The target was O-acetyl-ADP-ribose deacetylase from Actinotignum urinale, possibly a single domain of it.

Target sequence: MTQRTTMIMEAMRADITSLHVDAIVNAANSTLLGGGGVDGAIHKVAGAELLEACKKIRATQWPDGLPVGEAVATPGFHLPARWVIHTVGPNRHRGQTDPALLANAFRNSAECAARLGAQTIAFPAISGGVYGWDMHDVARIAVNTLHSWVPKNGATLPRTIIFALFSGEAKQIFHDELGRLPSKIALS

Starting binder sequence: MDEEFEELENGVRLPFRGSKEENERIIRRVLARIKDPEERKFVEEALKSLIEQGATSAFVFEV

Co-folded model of the target and the binder:
């Protein structure tokens, strides 16, 4: 079989809550009950139904909270996106410094999107804000993890990946990392 | 609007800087390099969506 599959990736300075994509990723905390930053913005736009869905997850699937690196989906409700994928990145201020934890947050979010059949997914800079990770490290881990990732169990690969960043500096850091990806094949 | 796209080791980077007409021309050039009609349709729709949502570039590669 010689069929080739095309993937599209890019960093954008954009409000993730306004993107017309199948799934957006929420940089949540383990309570799943909302917070500041992108988490607060997602809850605000999605409406109260998002918090109710998160409460149900906390009452059933994750009664002790969503572990660092895990991901779980809800509908997008009033967001343009069909789904919100909630994930918890590592907090360096709490000693969670293993880069595998951050890679897991990106990978498990993408895996969740693949199981939902999402073709487009947008990520924030998970852990790059108050959780204290250097944006260059976040970008390297995100880009390398998602470029090399293959969905489990034959799930559909999300073929459009957007990094939605709120600053031009963060956008440029992610853009530069995308430009450094090692060659596998060229368009022909 | 000097360069339409940049060759990379793993694909191309498309600069979307110009008018709608210029961006559409860049898309057509990338699509001409893709033989599979289903892949062309996916790439065209995805790039148009990114441009519409404010992207100023895109990386396109095969996996």
């Amino acid at each position: 079989m010689t069929q080739r599959t095309t993937m599209i990736m890019e960093a954008m300075r954009a409000d993730i809550t306004s993107l017309h994509v199948d799934a957006i990723v929420n940089a949540a905390n383990s309570t799943l009950l909302g917070g500041g930053g992108v988490d607060g913005a997602i809850h605000k736009v999605a409406g109260a139904e998002l918090l109710e869905a998160c409460k149900k997850i906390r009452a059933t699937q994750w009664p002790d909270g969503l572990p660092v690196g895990e991901a779980v989906a809800t509908p997008g409700f009033h967001l343009p996106a069909r789904w919100v994928i909630h994930t918890v990145g590592p907090n360096r201020h709490r000693g969670q410094t293993d880069p595998a934890l951050l890679a897991n947050a990106f990978r498990n979010s993408a895996e969740c999107a693949a199981r939902l059949g999402a073709q487009t997914i947008a990520f924030p800079a998970i852990s790059g804000g108050v959780y204290g990770w250097d944006m260059h490290d976040v970008a390297r881990i995100a880009v390398n993890t998602l470029h090399s990732w293959v969905p489990k169990n034959g799930a559909t690969l999300p073929r459009t990946i957007i990094f939605a960043l709120f600053s031009g500096e963060a956008k440029q850091i992610f853009h530069d990392e995308l430009g450094r990806l090692p060659s596998k094949i060229a368009l022909s | 609007m000097d360069e339409e796209f940049e060759e990379l080791e793993n694909g191309v980077r498309l600069p979307f800087r110009g008018s709608k007409e210029e961006n559409e021309r860049i898309i057509r050039r990338v699509l001409a390099r893709i033989k599979d009609p289903e892949e062309r349709k996916f790439v065209e729709e995805a790039l148009k969506s990114l441009i519409e949502q404010g992207a100023t570039s895109a990386f396109v590669f095969e996996v």

Every structure and binding outcome here was computed, and none was measured.

The first step changed binder phenylalanine 42 to methionine and alanine 55 to proline. The variant was predicted to perform far worse than the baseline, the starting design. Phe42 had rested against the target's Arg159, and Ala55, in a loop, against its Met12. The variant could not be placed reliably on the target, so the contacts offered no explanation.

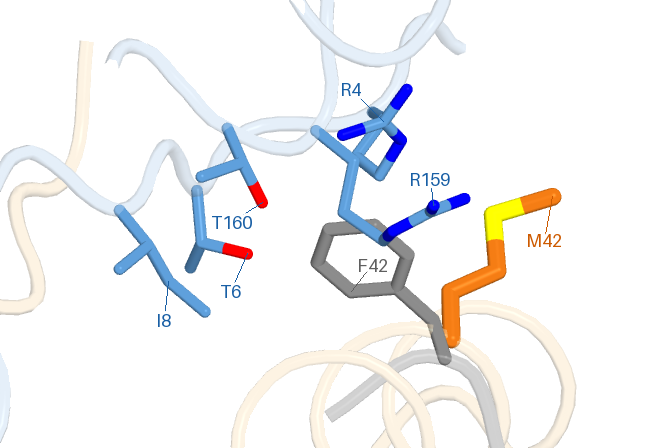
Phenylalanine 42 to methionine near the target's Thr6, Ile8 and Arg159, with old side chain gray, new orange and target residues blue. In every panel, a dashed line is a polar contact in that particular model; a bond that most other predictions lack is treated as absent in the text.

For leucine 47 to tryptophan with phenylalanine 59 to arginine, predicted binding was greatly weakened. Trp47 only grazed the target's Ile8, which leucine had pressed against. Arg59 kept the backbone hydrogen bond to the target's Met9, but of the ring's packing against Met9, Glu10, His175, Leu178 and Gly179, only Leu178 remained. A charged side chain probably suited this largely nonpolar patch poorly.

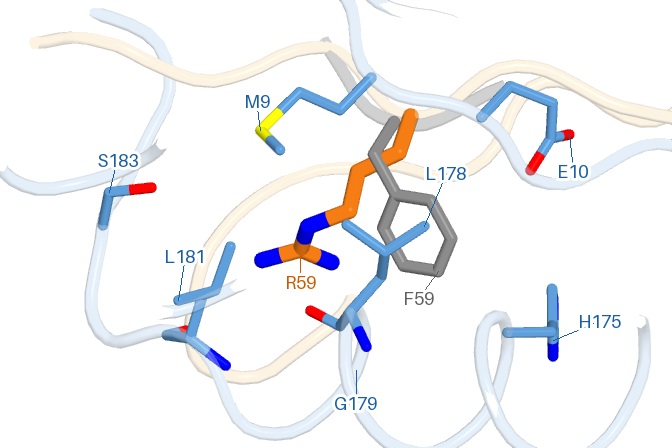
Phenylalanine 59 to arginine near the target's Met9, His175 and Leu178.

With serine 57 changed to arginine and glutamate 62 to alanine, binding was expected to go down. Arg57 reached the target's His175 but gave up serine's hydrogen bond to its Glu10. Position 62 made only glancing contacts in either form, making Arg57 the likelier cause.

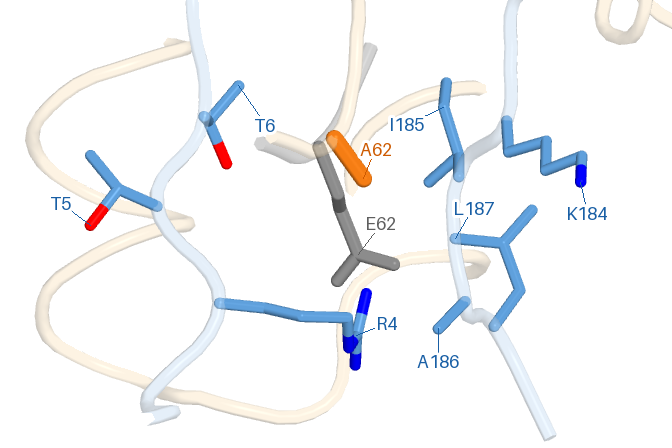
Glutamate 62 to alanine near the target's Thr5, Lys184 and Ile185.

The variant with valine 43 to isoleucine and leucine 47 to alanine was predicted to perform on par with the baseline, and was not kept. Ile43 lay against the target's Thr6 as valine had, while Ala47 nearly lost touch with its Ile8. Either that helix contact was dispensable or the larger Ile43 compensated.

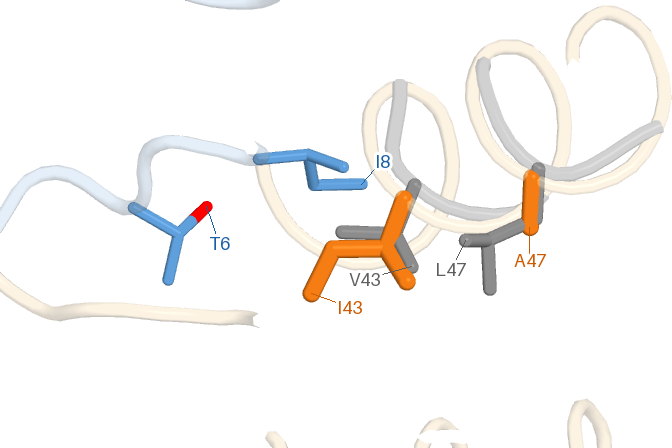
Valine 43 to isoleucine and leucine 47 to alanine beside the target's Thr6 and Ile8.

For glutamate 39 to tyrosine with valine 60 to leucine, the prediction was weaker binding. Glu39 had formed a salt bridge with the target's Arg159 and hydrogen bonds with its Thr6; uncharged tyrosine merely leaned on its Thr5. Leu60 added packing against the target's Thr6 and Ile8, apparently too little to repay the lost polar bonds.

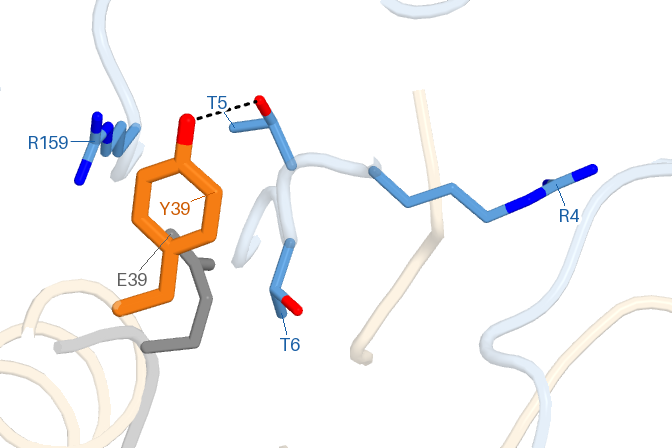
Glutamate 39 to tyrosine near the target's Thr5, Thr6 and Arg159.

With leucine 50 changed to phenylalanine and serine 57 to aspartate, modelled binding fell sharply. Phe50 spread beyond leucine's partner, the target's Ile162, onto Ile8, Glu10 and Thr160. Asp57 traded the hydrogen bond to the target's Glu10 for one to His175 and a salt bridge with Lys171. Crowding by the ring, or repulsion between aspartate and Glu10, may have outweighed these additions.

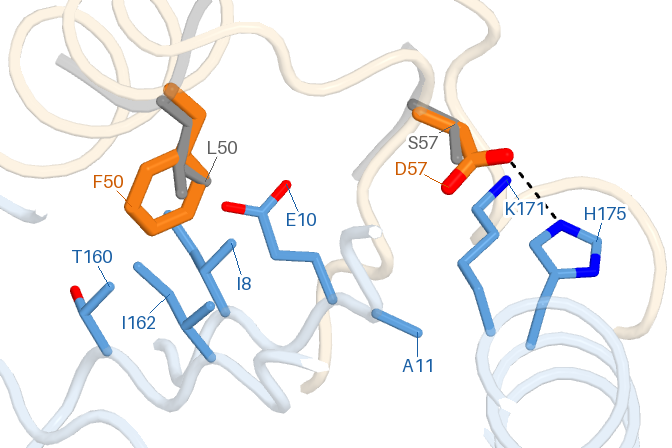
Leucine 50 to phenylalanine and serine 57 to aspartate near the target's Glu10, Ile162, Lys171 and His175.

The variant with glutamate 9 to aspartate and glutamine 53 to aspartate was predicted to perform worse. The shorter Asp9 left the target's Ser183. Asp53 still touched the target's Leu19 but lost glutamine's hydrogen bond to the backbone of His20, plausibly because a carboxylate, unlike an amide, cannot donate one.

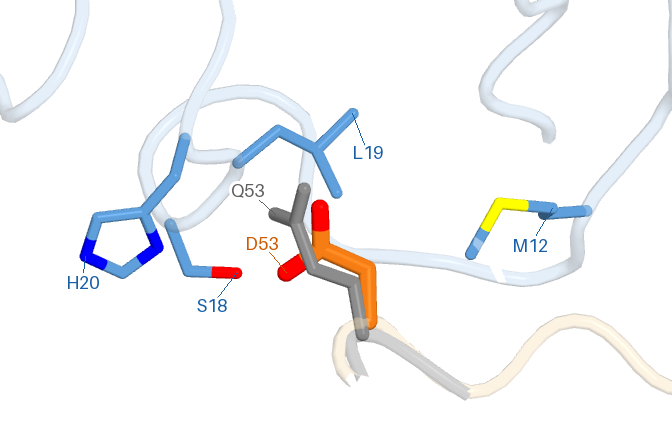
Glutamine 53 to aspartate beside the target's Leu19 and His20.

For valine 12 to leucine with alanine 58 to methionine, computed binding was weakened. Position 12 had no lasting target contact in either form. Met58 gained packing against the target's Ile8 and Glu10, while the binder's Glu9 slipped from Ser183 and its Gln53 from Leu19. The extra bulk may have shifted the fit.

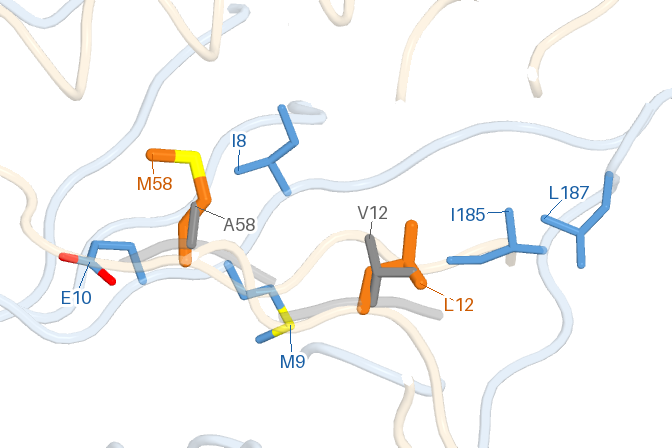
Alanine 58 to methionine and valine 12 to leucine, with the target's Ile8, Glu10 and Ile185.

With glutamine 53 changed to asparagine and valine 63 to leucine, binding was predicted to go up, and this design became the baseline. The shorter amide kept the target's Leu19 and His20 contacts, including the hydrogen bond. Leu63 kept the backbone bond to the target's Thr5 and the packing on Thr5 and Met7. Elsewhere, binder Asn10 bonded to target His147, Glu9 bonded to the target's Ser183 backbone, and Val43 reached target Ile8. The binder may have seated better, though neither change could be credited alone.

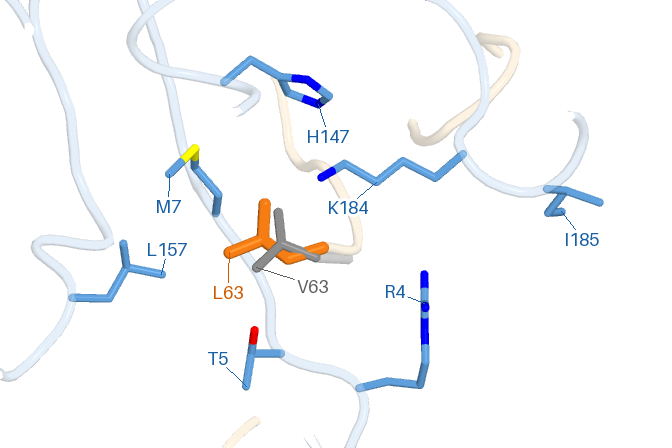
Valine 63 to leucine near the target's Thr5, Met7 and His147.

The variant with asparagine 10 to glutamine and asparagine 53 to leucine was predicted to bind less well than this new baseline. Gln10 lost the hydrogen bonds to the target's His147 and Pro182 backbone, suggesting that amide length mattered. Leu53, unable to hydrogen bond through its side chain, only brushed the target's loop around His20.

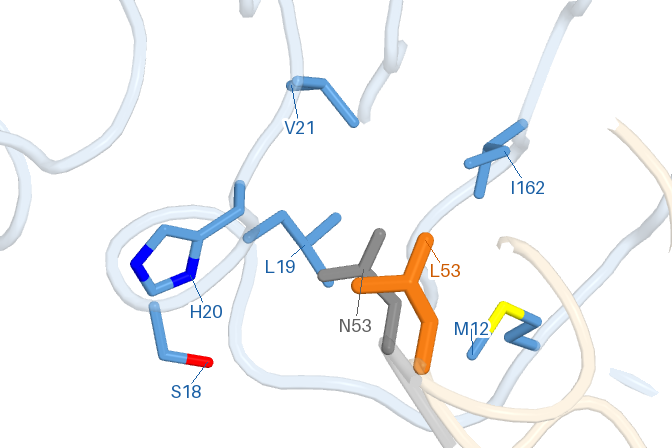
Asparagine 53 to leucine near the target's Leu19, His20 and Val21.

For phenylalanine 42 to valine with serine 57 to lysine, predicted binding declined. Val42 still met the target's Arg159. In this baseline Ser57 bonded to both Glu10 and His175 of the target, whereas lysine only lay against His175. Like arginine and aspartate, it lost Glu10, suggesting that a small hydroxyl fitted best.

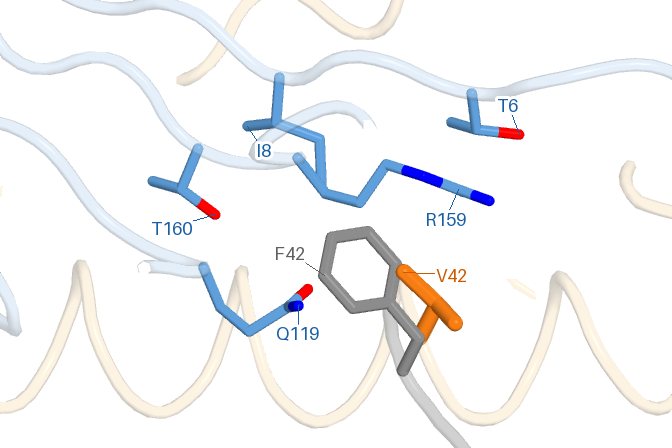
Phenylalanine 42 to valine near the target's Thr6, Ile8 and Arg159.

With asparagine 53 changed to leucine and phenylalanine 61 to methionine, binding was expected to drop. Leu53 settled against the target's Met12 and Leu19 but again lacked the His20 bond. Met61 kept the backbone pairing with the target's Met7 and the packing on Met9 and Leu181, yet lost His147, as did the binder's Asn10. The ring may have helped organize that corner.

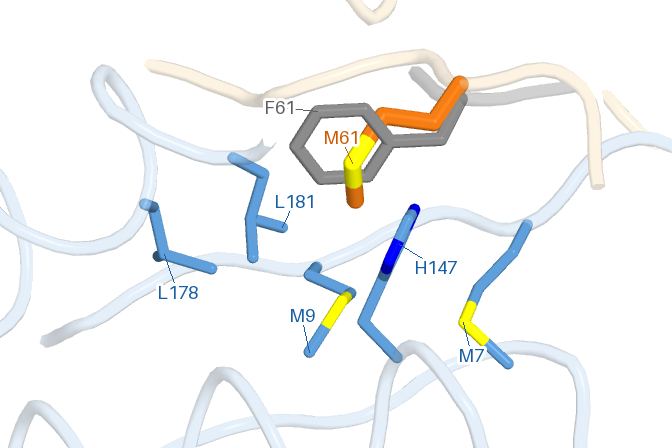
Phenylalanine 61 to methionine near the target's Met9, His147 and Leu181.

The variant with phenylalanine 5 to isoleucine and lysine 35 to glutamate was predicted to perform better, and became the baseline. Neither loop position held a steady target contact before or after, and the binder's Glu9 lost its bond to the target's Ser183 backbone. The contacts did not explain the gain; an effect on the binder's fold or overall charge was possible.

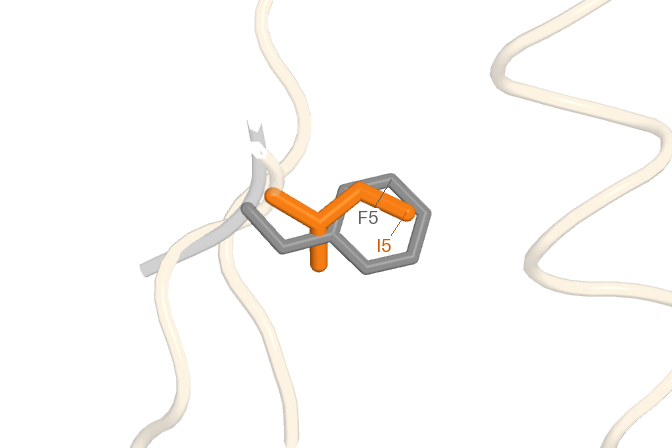
Phenylalanine 5 to isoleucine, with no target residue close enough to draw.

For glycine 11 to alanine with glutamate 38 to alanine, modelled binding weakened. Ala11 just brushed the target's Ile185, and position 38 stayed without lasting contact. The interface gave no clear reason, though the binder's backbone may have needed glycine's flexibility.

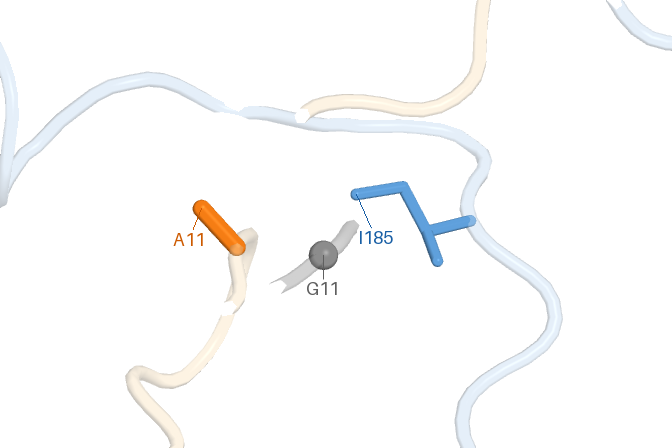
Glycine 11 to alanine near the target's Ile185.

With serine 19 changed to aspartate and valine 30 to leucine, predicted binding stayed about flat, and the baseline stood. Neither position, one in a loop and one in the first helix, engaged the target in either form.

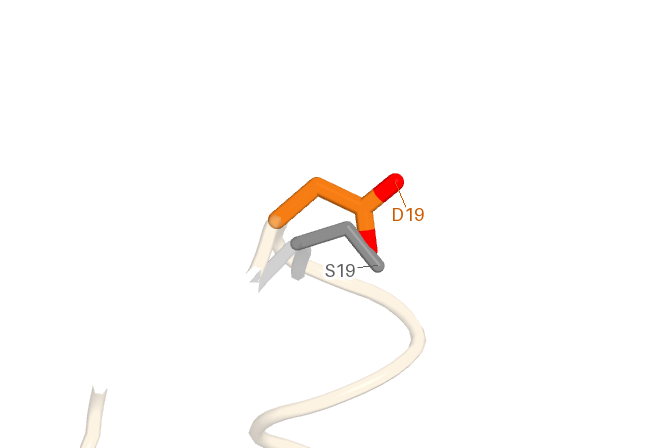
Serine 19 to aspartate, with no target residue close enough to draw.

The variant with glutamate 9 to glutamine and glycine 54 to serine was predicted to roughly match the baseline, and was not kept. Position 9 shifted its faint contact from the target's Leu181 to Pro182 and Ser183, and position 54 only skimmed Met12 either way. Both appeared peripheral.

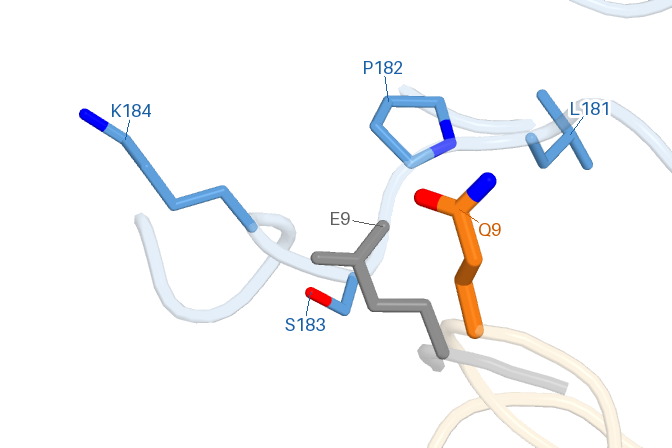
Glutamate 9 to glutamine near the target's Leu181, Pro182 and Ser183.

The best design carried phenylalanine 5 to isoleucine, lysine 35 to glutamate, glutamine 53 to asparagine and valine 63 to leucine. It was predicted to bind far better than the start, with a confidently modelled interface.

Final binder sequence: MDEEIEELENGVRLPFRGSKEENERIIRRVLARIEDPEERKFVEEALKSLIENGATSAFVFEL

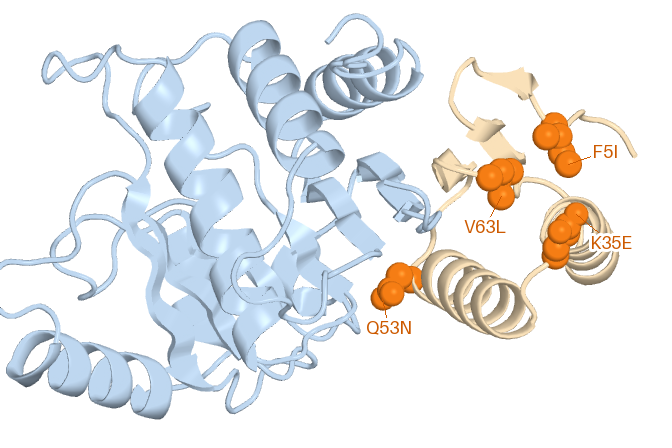
The final complex, with target pale blue, binder pale orange and the changed side chains as orange spheres.

Because changes came in pairs, single-position preferences remained inferences. The predictions favored a binder strand paired with the target's Met7 and Met9 backbone and bearing aromatic side chains: Phe59 against the target's His175, Leu178 and Gly179, and Phe61 against its Met9 and His147. Alongside, the binder's second helix supplied nonpolar cover, with Phe42 on target Arg159, Val43 on Thr6, Leu47 on Ile8, and Leu50 on Thr160 and Ile162.

The favored polar anchors were an acid at binder position 39 for the target's Arg159 and Thr6, a short amide at 10 for His147, an amide at 53 for the His20 backbone, and a small hydroxyl at 57 for Glu10 and His175. The predictions argued against charge at 53, 57 or 59, leucine at 53, and added bulk at 50 or 58, even where such changes created new contacts.